# Minibinder variants against an archaeal putative nickel-responsive regulator

The target was a putative nickel-responsive regulator from Archaea.

Target sequence: MRKFAVEQMVKITRVSLTLPQELLDELDRSLKAQNYSNRSEAIRDALRDFLASYKWRHELKGEIIGVMVLVYEHDVRGLTDTLIDIQHSSRGIMSTVQHVHIDAKNCLETSVVRGSAGEICKLVDRLGALRGVKQAKLVVVK

Starting binder: SEEEELENIIIAAQILLIIEEMTEKEKVRRIVEDVLYAEYTLEELVEAYKEAKDILEKEEPKVLKNAKQLIVELAKEYGDNPFIQSIANSQ

Computed backbone of the complex, before any changes:
């Protein structure tokens, strides 16, 4: 059996963190909307998601097929033109983009990506770094 | 065929990602993330969709209705694919 599980007299480890105030304010506002009872619960889930995504992306190699999702504020100046430019320069790996309005401010775009894992991950990182992009996610299909 | 199964997996993943972005329920988001970041089969994606749909119908019916509308739009990219047509035309 697992020897570390037998030693579970200490099930939770205390850590101290420093965060930018504006990020912490966003977290606190979302606790109620996300049905979390406290900061620790929300942070645990965020860390689980980060580690799962990071581990999986770290293991990506070779040619892949994936689904990409972008969520962004369509009113940000220059963002739509930038997205169009990136889409055109990425035609070798990014195919048909389905654009949908989620609400008055936010758009969702889903697309299929095919190509080298390195190029696709760079594309996702580039898109995620744009001002006004709230989410850039990649799911590997094959 | 392998090509049909791959297309259906892509469609199912796109649908689950749409739901993940639209829902405000952590339970629904968890269902989607648990399947999409594991090794999955088409059957597992379909089961995740059904489970998410049942929760949305009960707890976020407007979200489900809006997601269905987006799925209908997505279906236009896939022609007569029976898998997405079944989902788009279902209750």
């Amino acid at each position: 059996m697992r020897k570390f599980a037998v030693e579970q007299m200490v099930k939770i480890t205390r850590v101290s963190l420093t965060l930018p105030q504006e990020l912490l304010d966003e977290l606190d506002r979302s606790l109620k909307a996300q049905n979390y009872s406290n900061r620790s619960e929300a942070i645990r889930d965020a860390l689980r998601d980060f580690l799962a995504s990071y581990k999986w992306r770290h293991e990506l190699k070779g040619e892949i097929i994936g689904v990409m999702v972008l969520v962004y504020e369509h009113d940000v100046r220059g963002l739509t033109d930038t997205l169009i430019d990136i889409q055109h320069s990425s035609r070798g790996i990014m195919s048909t983009v389905q654009h949908v309005h989620i609400d008055a401010k936010n758009c969702l775009e889903t697309s299929v990506v095919r190509g080298s894992a390195g190029e696709i991950c760079k594309l996702v990182d580039r898109l995620g770094a744009l001002r006004g992009v709230k989410q850039a996610k990649l799911v590997v299909v094959k | 065929s392998e090509e049909e199964e791959l297309e259906n997996i892509i469609i199912a993943a796109q649908i689950l990602l749409i739901i993940e972005e639209m829902t405000e329920k952590e339970k629904v988001r968890r269902i989607v993330e648990d399947v999409l970041y594991a090794e999955y089969t088409l059957e597992e994606l379909v089961e995740a969709y059904k489970e998410a749909k049942d929760i949305l119908e009960k707890e976020e019916p407007k979200v489900l209705k809006n997601a269905k509308q987006l799925i209908v739009e997505l279906a236009k990219e896939y022609g007569d694919n029976p898998f997405i047509q079944s989902i788009a035309n279902s209750q």

All structures and binding effects described here were computed, and none was measured.

## Step 1: Arg30Lys and Lys53Leu

The short version for Arg30Lys with Lys53Leu: likely no change in predicted binding. Neither position, in binder helices 2 and 3 respectively, made a lasting target contact before or after editing. The starting design remained the template.

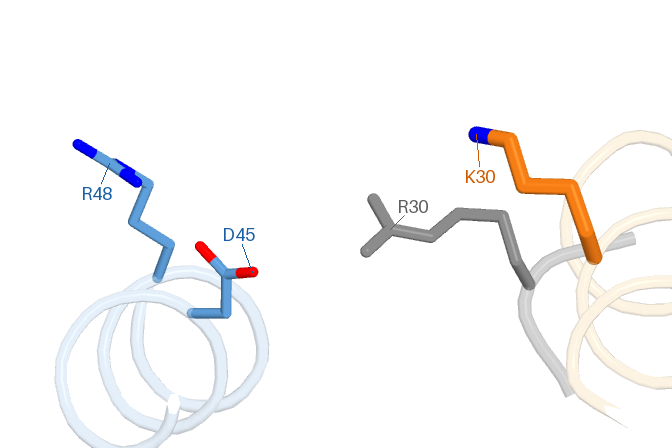
Arg30Lys near target Asp45 and Arg48, with the old side chain gray, the new one orange and target residues blue. In every panel, a dashed line is a polar contact in that particular model; the text follows the consensus of the predictions, so the two can differ.

## Step 2: Ile10Tyr and Glu20Tyr

The Ile10Tyr/Glu20Tyr mutant was predicted to bind far less avidly than the template and was dropped. In binder helix 1, Ile10 had nestled against target Ile65, Val112 and Val141, while Glu20 formed a salt bridge with target Lys137. The variant could not be placed reliably. Crowding at position 10, the lost charge or both may have been responsible.

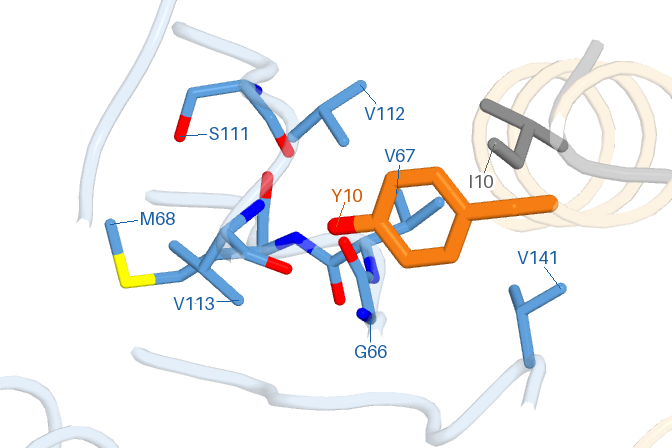
Ile10Tyr, laid onto the template's pose, near target Val67, Val112 and Val141.

## Step 3: Glu20Trp and Tyr37Leu

In the Glu20Trp/Tyr37Leu variant, the binder's modelled hold on the target was far weaker. No dependable binding mode emerged. Tryptophan could not replace the salt bridge to target Lys137, a likelier cause than losing Tyr37 of binder helix 2, which had only grazed the target. The template stood.

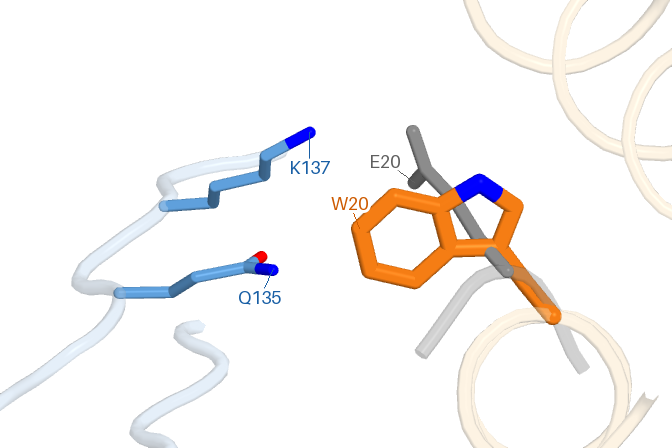
Glu20Trp beside target Gln135 and Lys137.

## Step 4: Ile10Phe and Glu77Ser

As a result of Ile10Phe and Glu77Ser, predicted affinity decreased sharply, and neither was kept. Glu77 in binder helix 4 had rested on target Thr96, and the new contacts were uncertain. A second failure with a ring at position 10 suggested limited room there, though neither step isolated that edit.

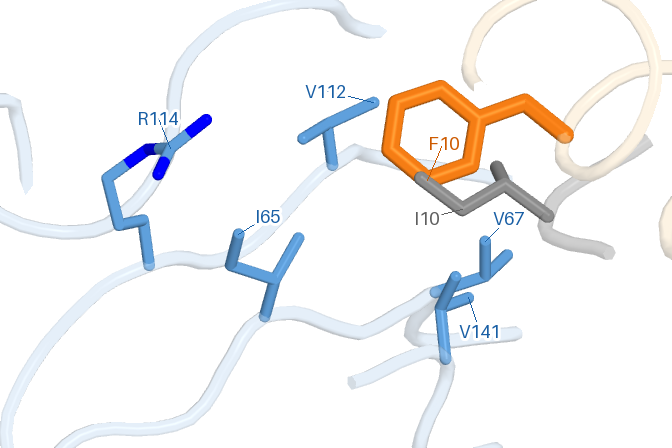
Ile10Phe among target Ile65, Val112 and Val141.

## Step 5: Glu21Leu and Glu73Asn

Predicted effect on affinity, Glu21Leu with Glu73Asn: beneficial. Binder Glu21 had paired with target Lys137 but held its charge against nonpolar target Val69, Val71 and Leu108. Leucine touched Val69 and Lys137, plausibly avoiding the cost of burying a carboxylate. In binder helix 4, Asn73 replaced a faint contact with target Gln98 by a hydrogen bond to the target's His99 backbone. Either edit could have helped, and both entered the template.

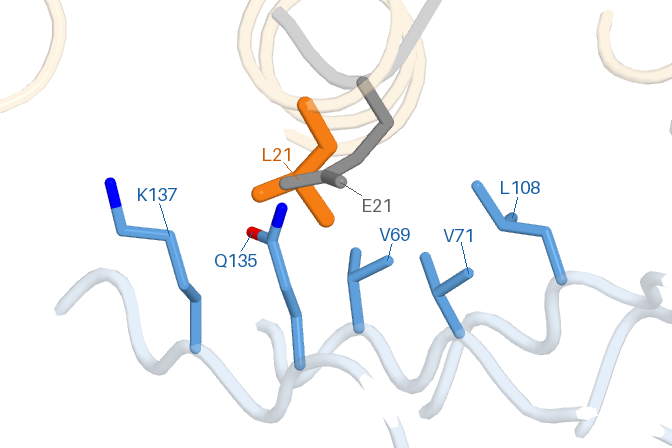
Glu21Leu near target Val69, Val71, Leu108 and Lys137.

## Step 6: Leu17Phe and Gln69Ile

The short version for Leu17Phe with Gln69Ile: much worse predicted binding. Binder Leu17 had lain against target Val69 and Val139, and binder Gln69 against target Val100. The variant had no well-defined placement and was discarded. A rigid ring may have fitted poorly between helix 1 and the target's strands.

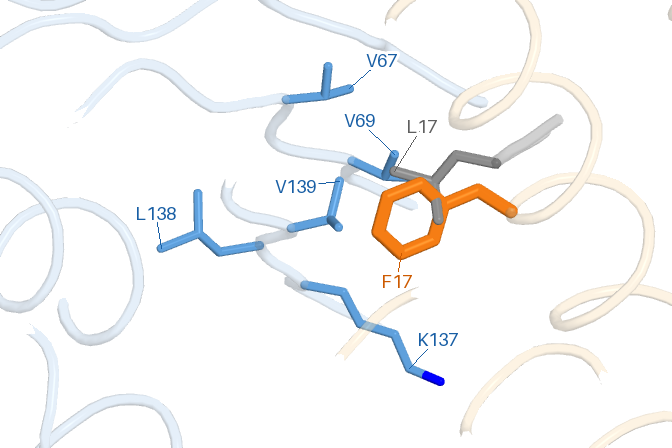
Leu17Phe facing target Val67, Val69 and Val139.

## Step 7: Glu20Ile and Leu70Lys

The Glu20Ile/Leu70Lys mutant was expected to bind far less avidly than the template, which was retained. The edits removed the acidic partner of target Lys137 and put a charge where binder Leu70 had covered target Gln98, Val100 and Thr110. Either might explain why no convincing complex formed.

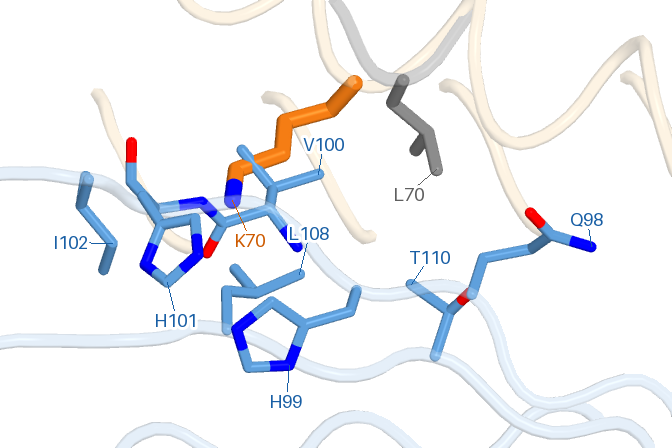
Leu70Lys, laid onto the template's pose, near target Gln98, Val100 and Thr110.

## Step 8: Gln14Ile and Leu21Tyr

In the Gln14Ile/Leu21Tyr variant, the computed hold on the target was much weaker. Binder Ile14 still touched target Val67 and Thr110 but lacked glutamine's hydrogen bond to the threonine. Binder Tyr21 left target Val69 and Lys137 for Val71 and Ile102, while binder Met22 and Leu70 lost contacts. Both the missing bond and the added bulk were plausible causes. Neither edit was kept.

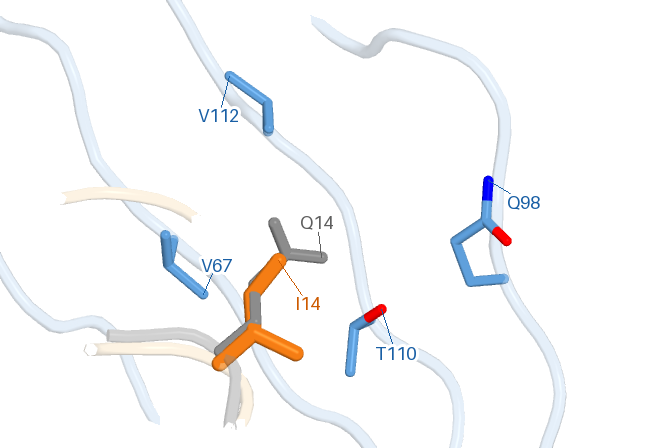
Gln14Ile beside target Val67 and Thr110.

## Step 9: Ile18Tyr and Glu20Val

As a result of Ile18Tyr and Glu20Val, modelled affinity fell steeply. Binder Ile18 had touched target Val100 and Leu108, whereas tyrosine kept only Leu108. Binder Val20 scarcely reached target Lys137. This fourth large loss involving Glu20 pointed to its salt bridge, although each involved a second edit. The template was unchanged.

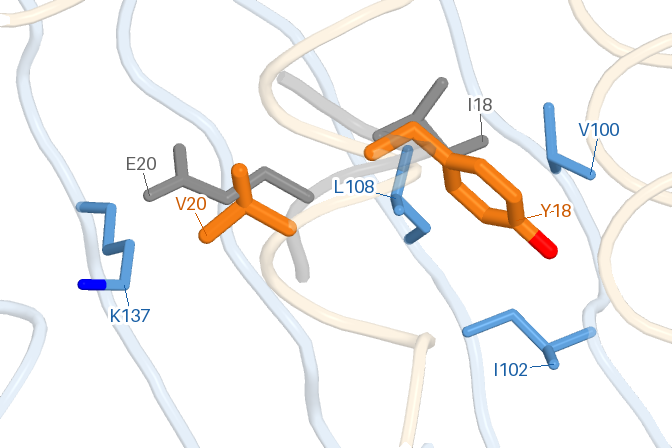
Ile18Tyr and Glu20Val with target Val100, Ile102, Leu108 and Lys137.

## Step 10: Leu17Ile and Asn66Gln

Predicted effect on affinity, Leu17Ile with Asn66Gln: detrimental. Binder Ile17 added target Val67 to leucine's contacts, and Gln66 turned a glancing contact into packing and a backbone hydrogen bond at target Ile102. Binder Leu70 lost target Thr110, but overall the contacts did not explain the decline. The pair was set aside.

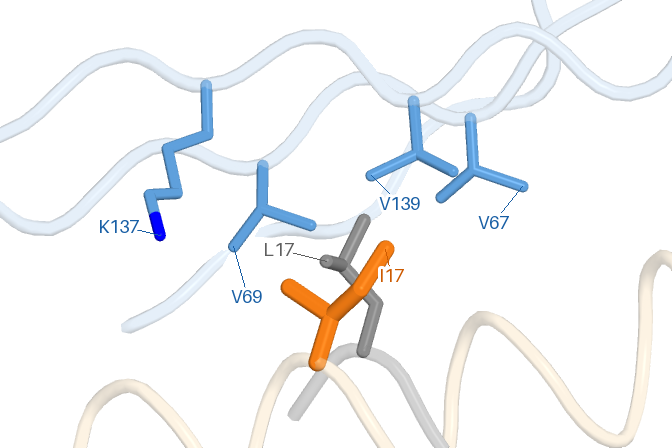
Leu17Ile against target Val67, Val69 and Val139.

## Step 11: Gln14His and Lys62Tyr

The short version for Gln14His with Lys62Tyr: far poorer binding expected. Binder His14 stayed against target Val67 and Thr110 without the hydrogen bond, echoing step 8. Tyr62 lost lysine's slight contact with target Ile102 and Asp103. Further along binder helix 4, Leu70 and Leu74 lost target Gln98, and Asn73 lost its backbone bond. Gln14 may therefore have helped seat the binder, and the template kept it and Lys62.

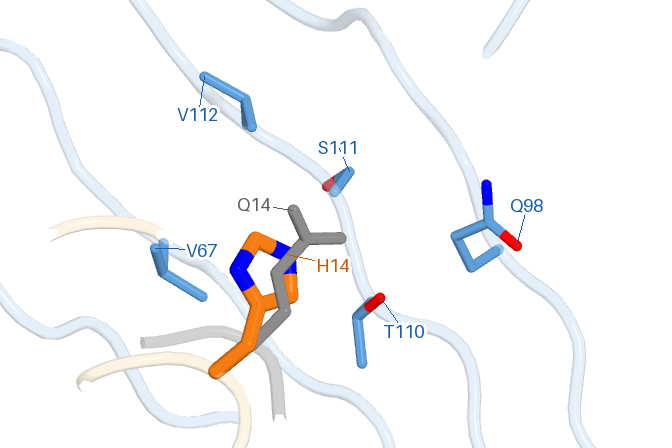
Gln14His near target Val67, Gln98 and Thr110.

## Step 12: Leu21Val and Lys62Gln

The Leu21Val/Lys62Gln mutant was predicted to bind more avidly than the template. Binder Val21 kept target Val69 and released Lys137, while binder Leu17 regained target Val67. Position 62 remained peripheral, so a smaller residue letting helix 1 settle seemed the likelier explanation. Both edits were carried forward.

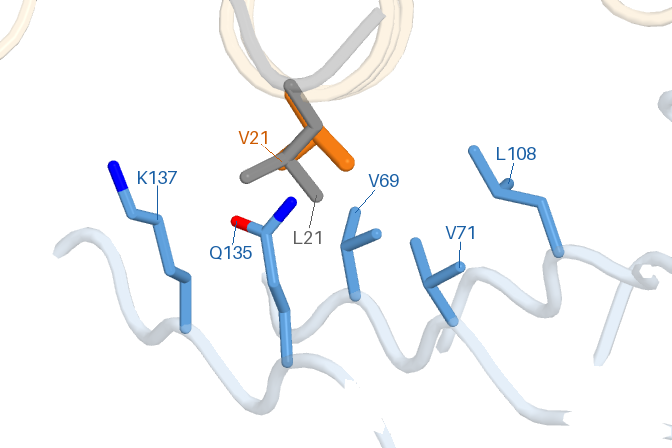
Leu21Val near target Val69, Val71 and Lys137.

## Step 13: Ile18Ala and Glu26Arg

In the Ile18Ala/Glu26Arg variant, the binder's predicted hold was stronger. Ala18 still touched target Leu108, and binder Ala13, Gln14 and Val21 gained packing with target Val67, Thr110 and Val71 respectively, as though helix 1 sat closer. In helix 2, Glu26 had only brushed target Gln34, whereas arginine hydrogen-bonded to its backbone and leaned on target Tyr36. The contributions could not be separated, and this variant became the template.

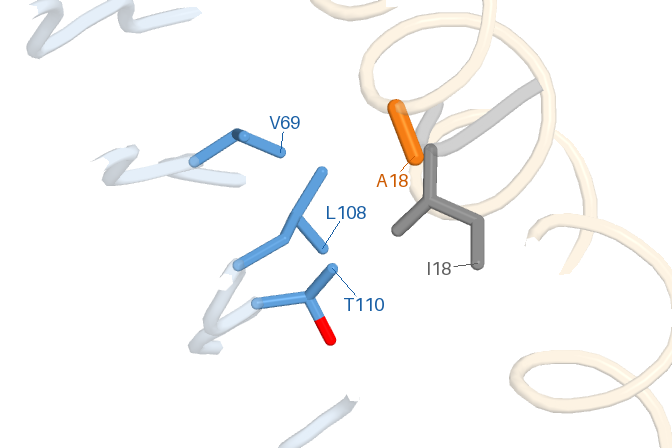
Ile18Ala near target Val69, Leu108 and Thr110.

## Step 14: Arg26Leu and Glu39Asp

After Arg26Leu and Glu39Asp, computed affinity held about level. Binder Leu26 kept target Tyr36 but lost the bond to target Gln34, suggesting that this bond added little. Position 39, in a binder loop, made no stable contact with either acid. The template stayed.

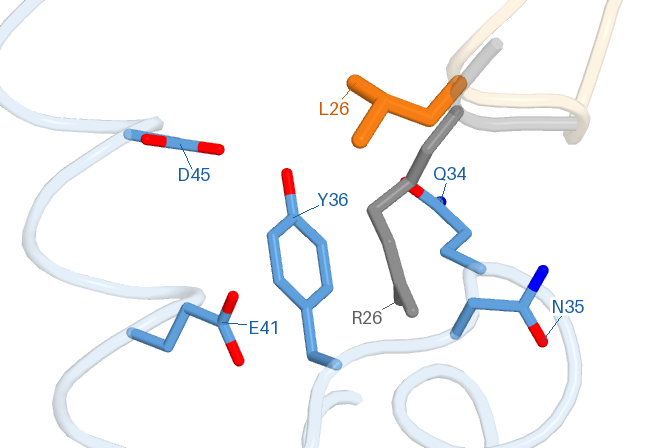
Arg26Leu beside target Gln34 and Tyr36.

## Step 15: Leu17Ala and Leu36Met

Effect on affinity, Leu17Ala with Leu36Met: essentially none expected. Binder Leu17 had spanned target Val67, Met68, Val69, Lys137 and Val139, while alanine only skimmed the valines. Binder Met36 retained leucine's contact with target Val139. The contacts did not explain why so much packing could be spared. Neither edit was adopted.

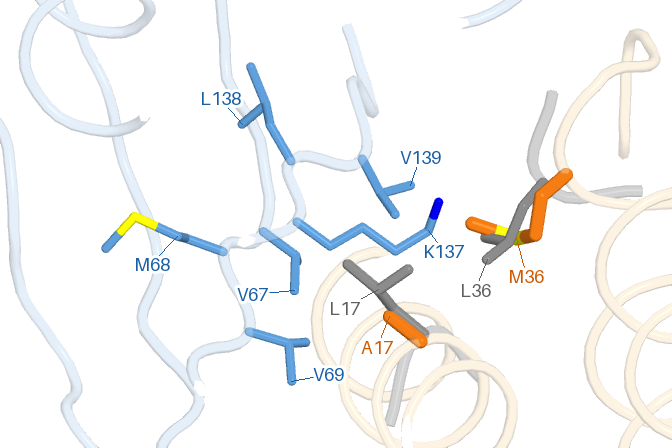
Leu17Ala and Leu36Met with target Val67, Val69 and Val139.

## Step 16: Asp34Asn and Glu44Leu

The short version for Asp34Asn with Glu44Leu: likely no change in modelled binding. Binder Asn34 lost aspartate's salt bridge to target Arg48, and binder position 44 stayed out of the interface. Water competes for charged groups, which may have made this bridge worth little. The template was retained.

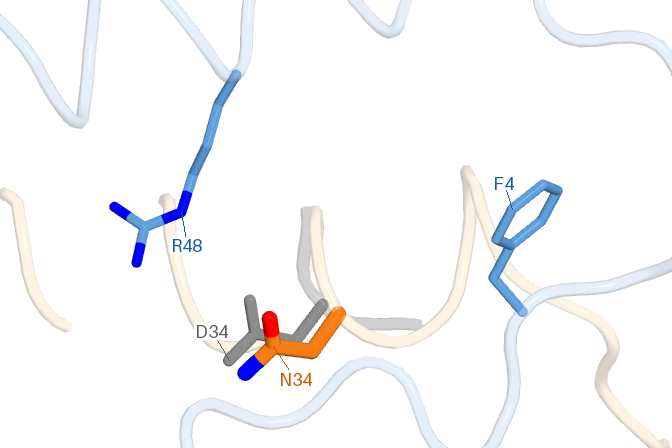
Asp34Asn near target Phe4 and Arg48.

## Step 17: Ala13Lys and Asn73Gln

The Ala13Lys/Asn73Gln mutant was predicted to bind much as the template did and did not replace it. Binder Lys13 traded alanine's contact with target Val67 for one with Val139 and a hydrogen bond to the target's Val140 backbone, perhaps an even exchange. The longer amide of Gln73 preserved the bond to target His99.

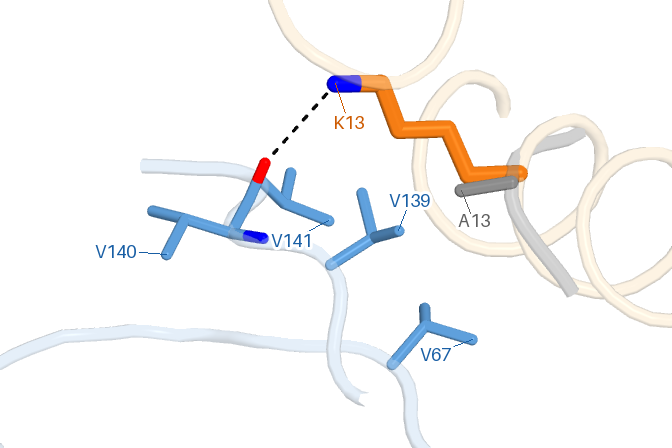
Ala13Lys near target Val67, Val139 and Val140.

## Step 18: Val21Ala and Arg26Lys

In the Val21Ala/Arg26Lys variant, the modelled hold was about unchanged. Binder Ala21 lost target Val69 and Val71, kept Lys137 and made a backbone hydrogen bond with target Gln135. Binder Lys26 exchanged arginine's contacts for a salt bridge to target Glu41. Gains may have offset losses, and the template stood.

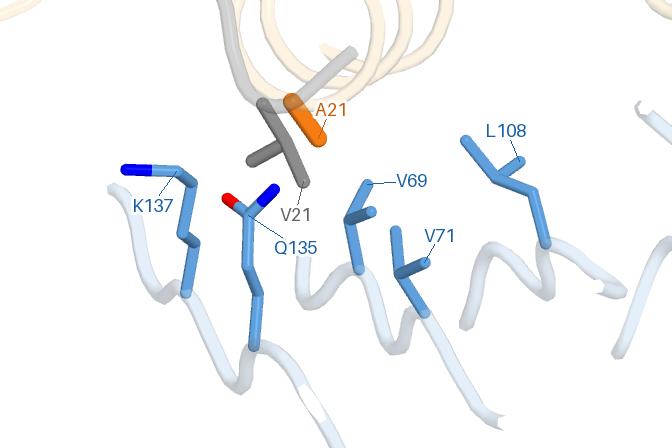
Val21Ala near target Val69, Gln135 and Lys137.

## Step 19: Asp34Glu and Glu44Lys

With Asp34Glu and Glu44Lys, predicted affinity held roughly steady. The longer acid kept the salt bridge to target Arg48, and the charge reversal in binder helix 3 lay outside the interface. Neither edit was carried forward.

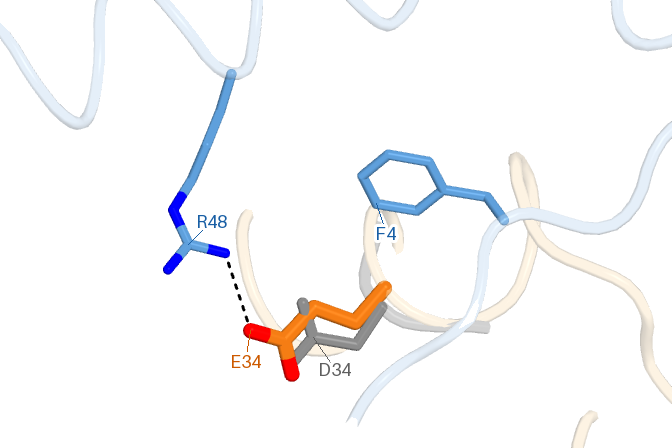
Asp34Glu beside target Phe4 and Arg48.

## The best design and what the predictions favored

The step 13 variant ranked highest, with predicted binding far better than the start's. It differed from the start by Ile18Ala, Glu21Val, Glu26Arg, Lys62Gln and Glu73Asn.

Final binder: SEEEELENIIIAAQILLAIEVMTEKRKVRRIVEDVLYAEYTLEELVEAYKEAKDILEKEEPQVLKNAKQLIVNLAKEYGDNPFIQSIANSQ

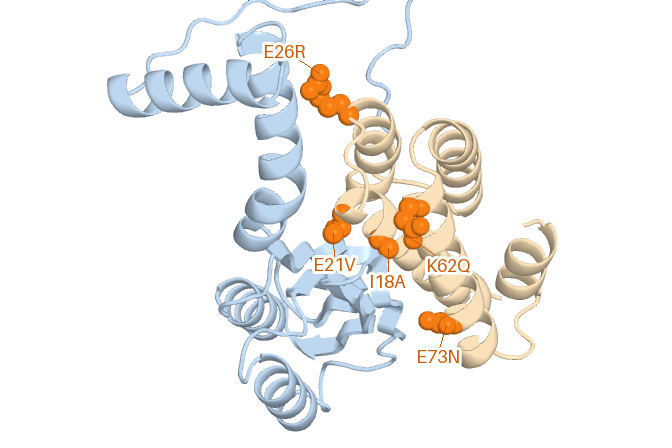
The final complex, with the target pale blue, the binder pale orange and side chains differing from the start as orange spheres.

Because edits came in pairs, preferences at single positions remained inferences. The predictions favored binder helix 1 lying along the target's valine-rich strands, with aliphatic Ile10 against target Ile65 and Val112, Gln14 hydrogen-bonded to target Thr110, and acidic Glu20 paired with target Lys137. Small nonpolar side chains suited binder positions 18 and 21. At position 17, leucine or alanine fared better than isoleucine.

On helix 4, the predictions favored nonpolar Leu70 over target Val100 and an amide at position 73 reaching the target's His99 backbone. Helix 2 was more permissive, accepting arginine, lysine or leucine at position 26 and loss of charge at 34. They argued against aromatic rings at binder positions 10, 17, 18 and 21, a charge at 21 or 70, and replacing Gln14 or Glu20.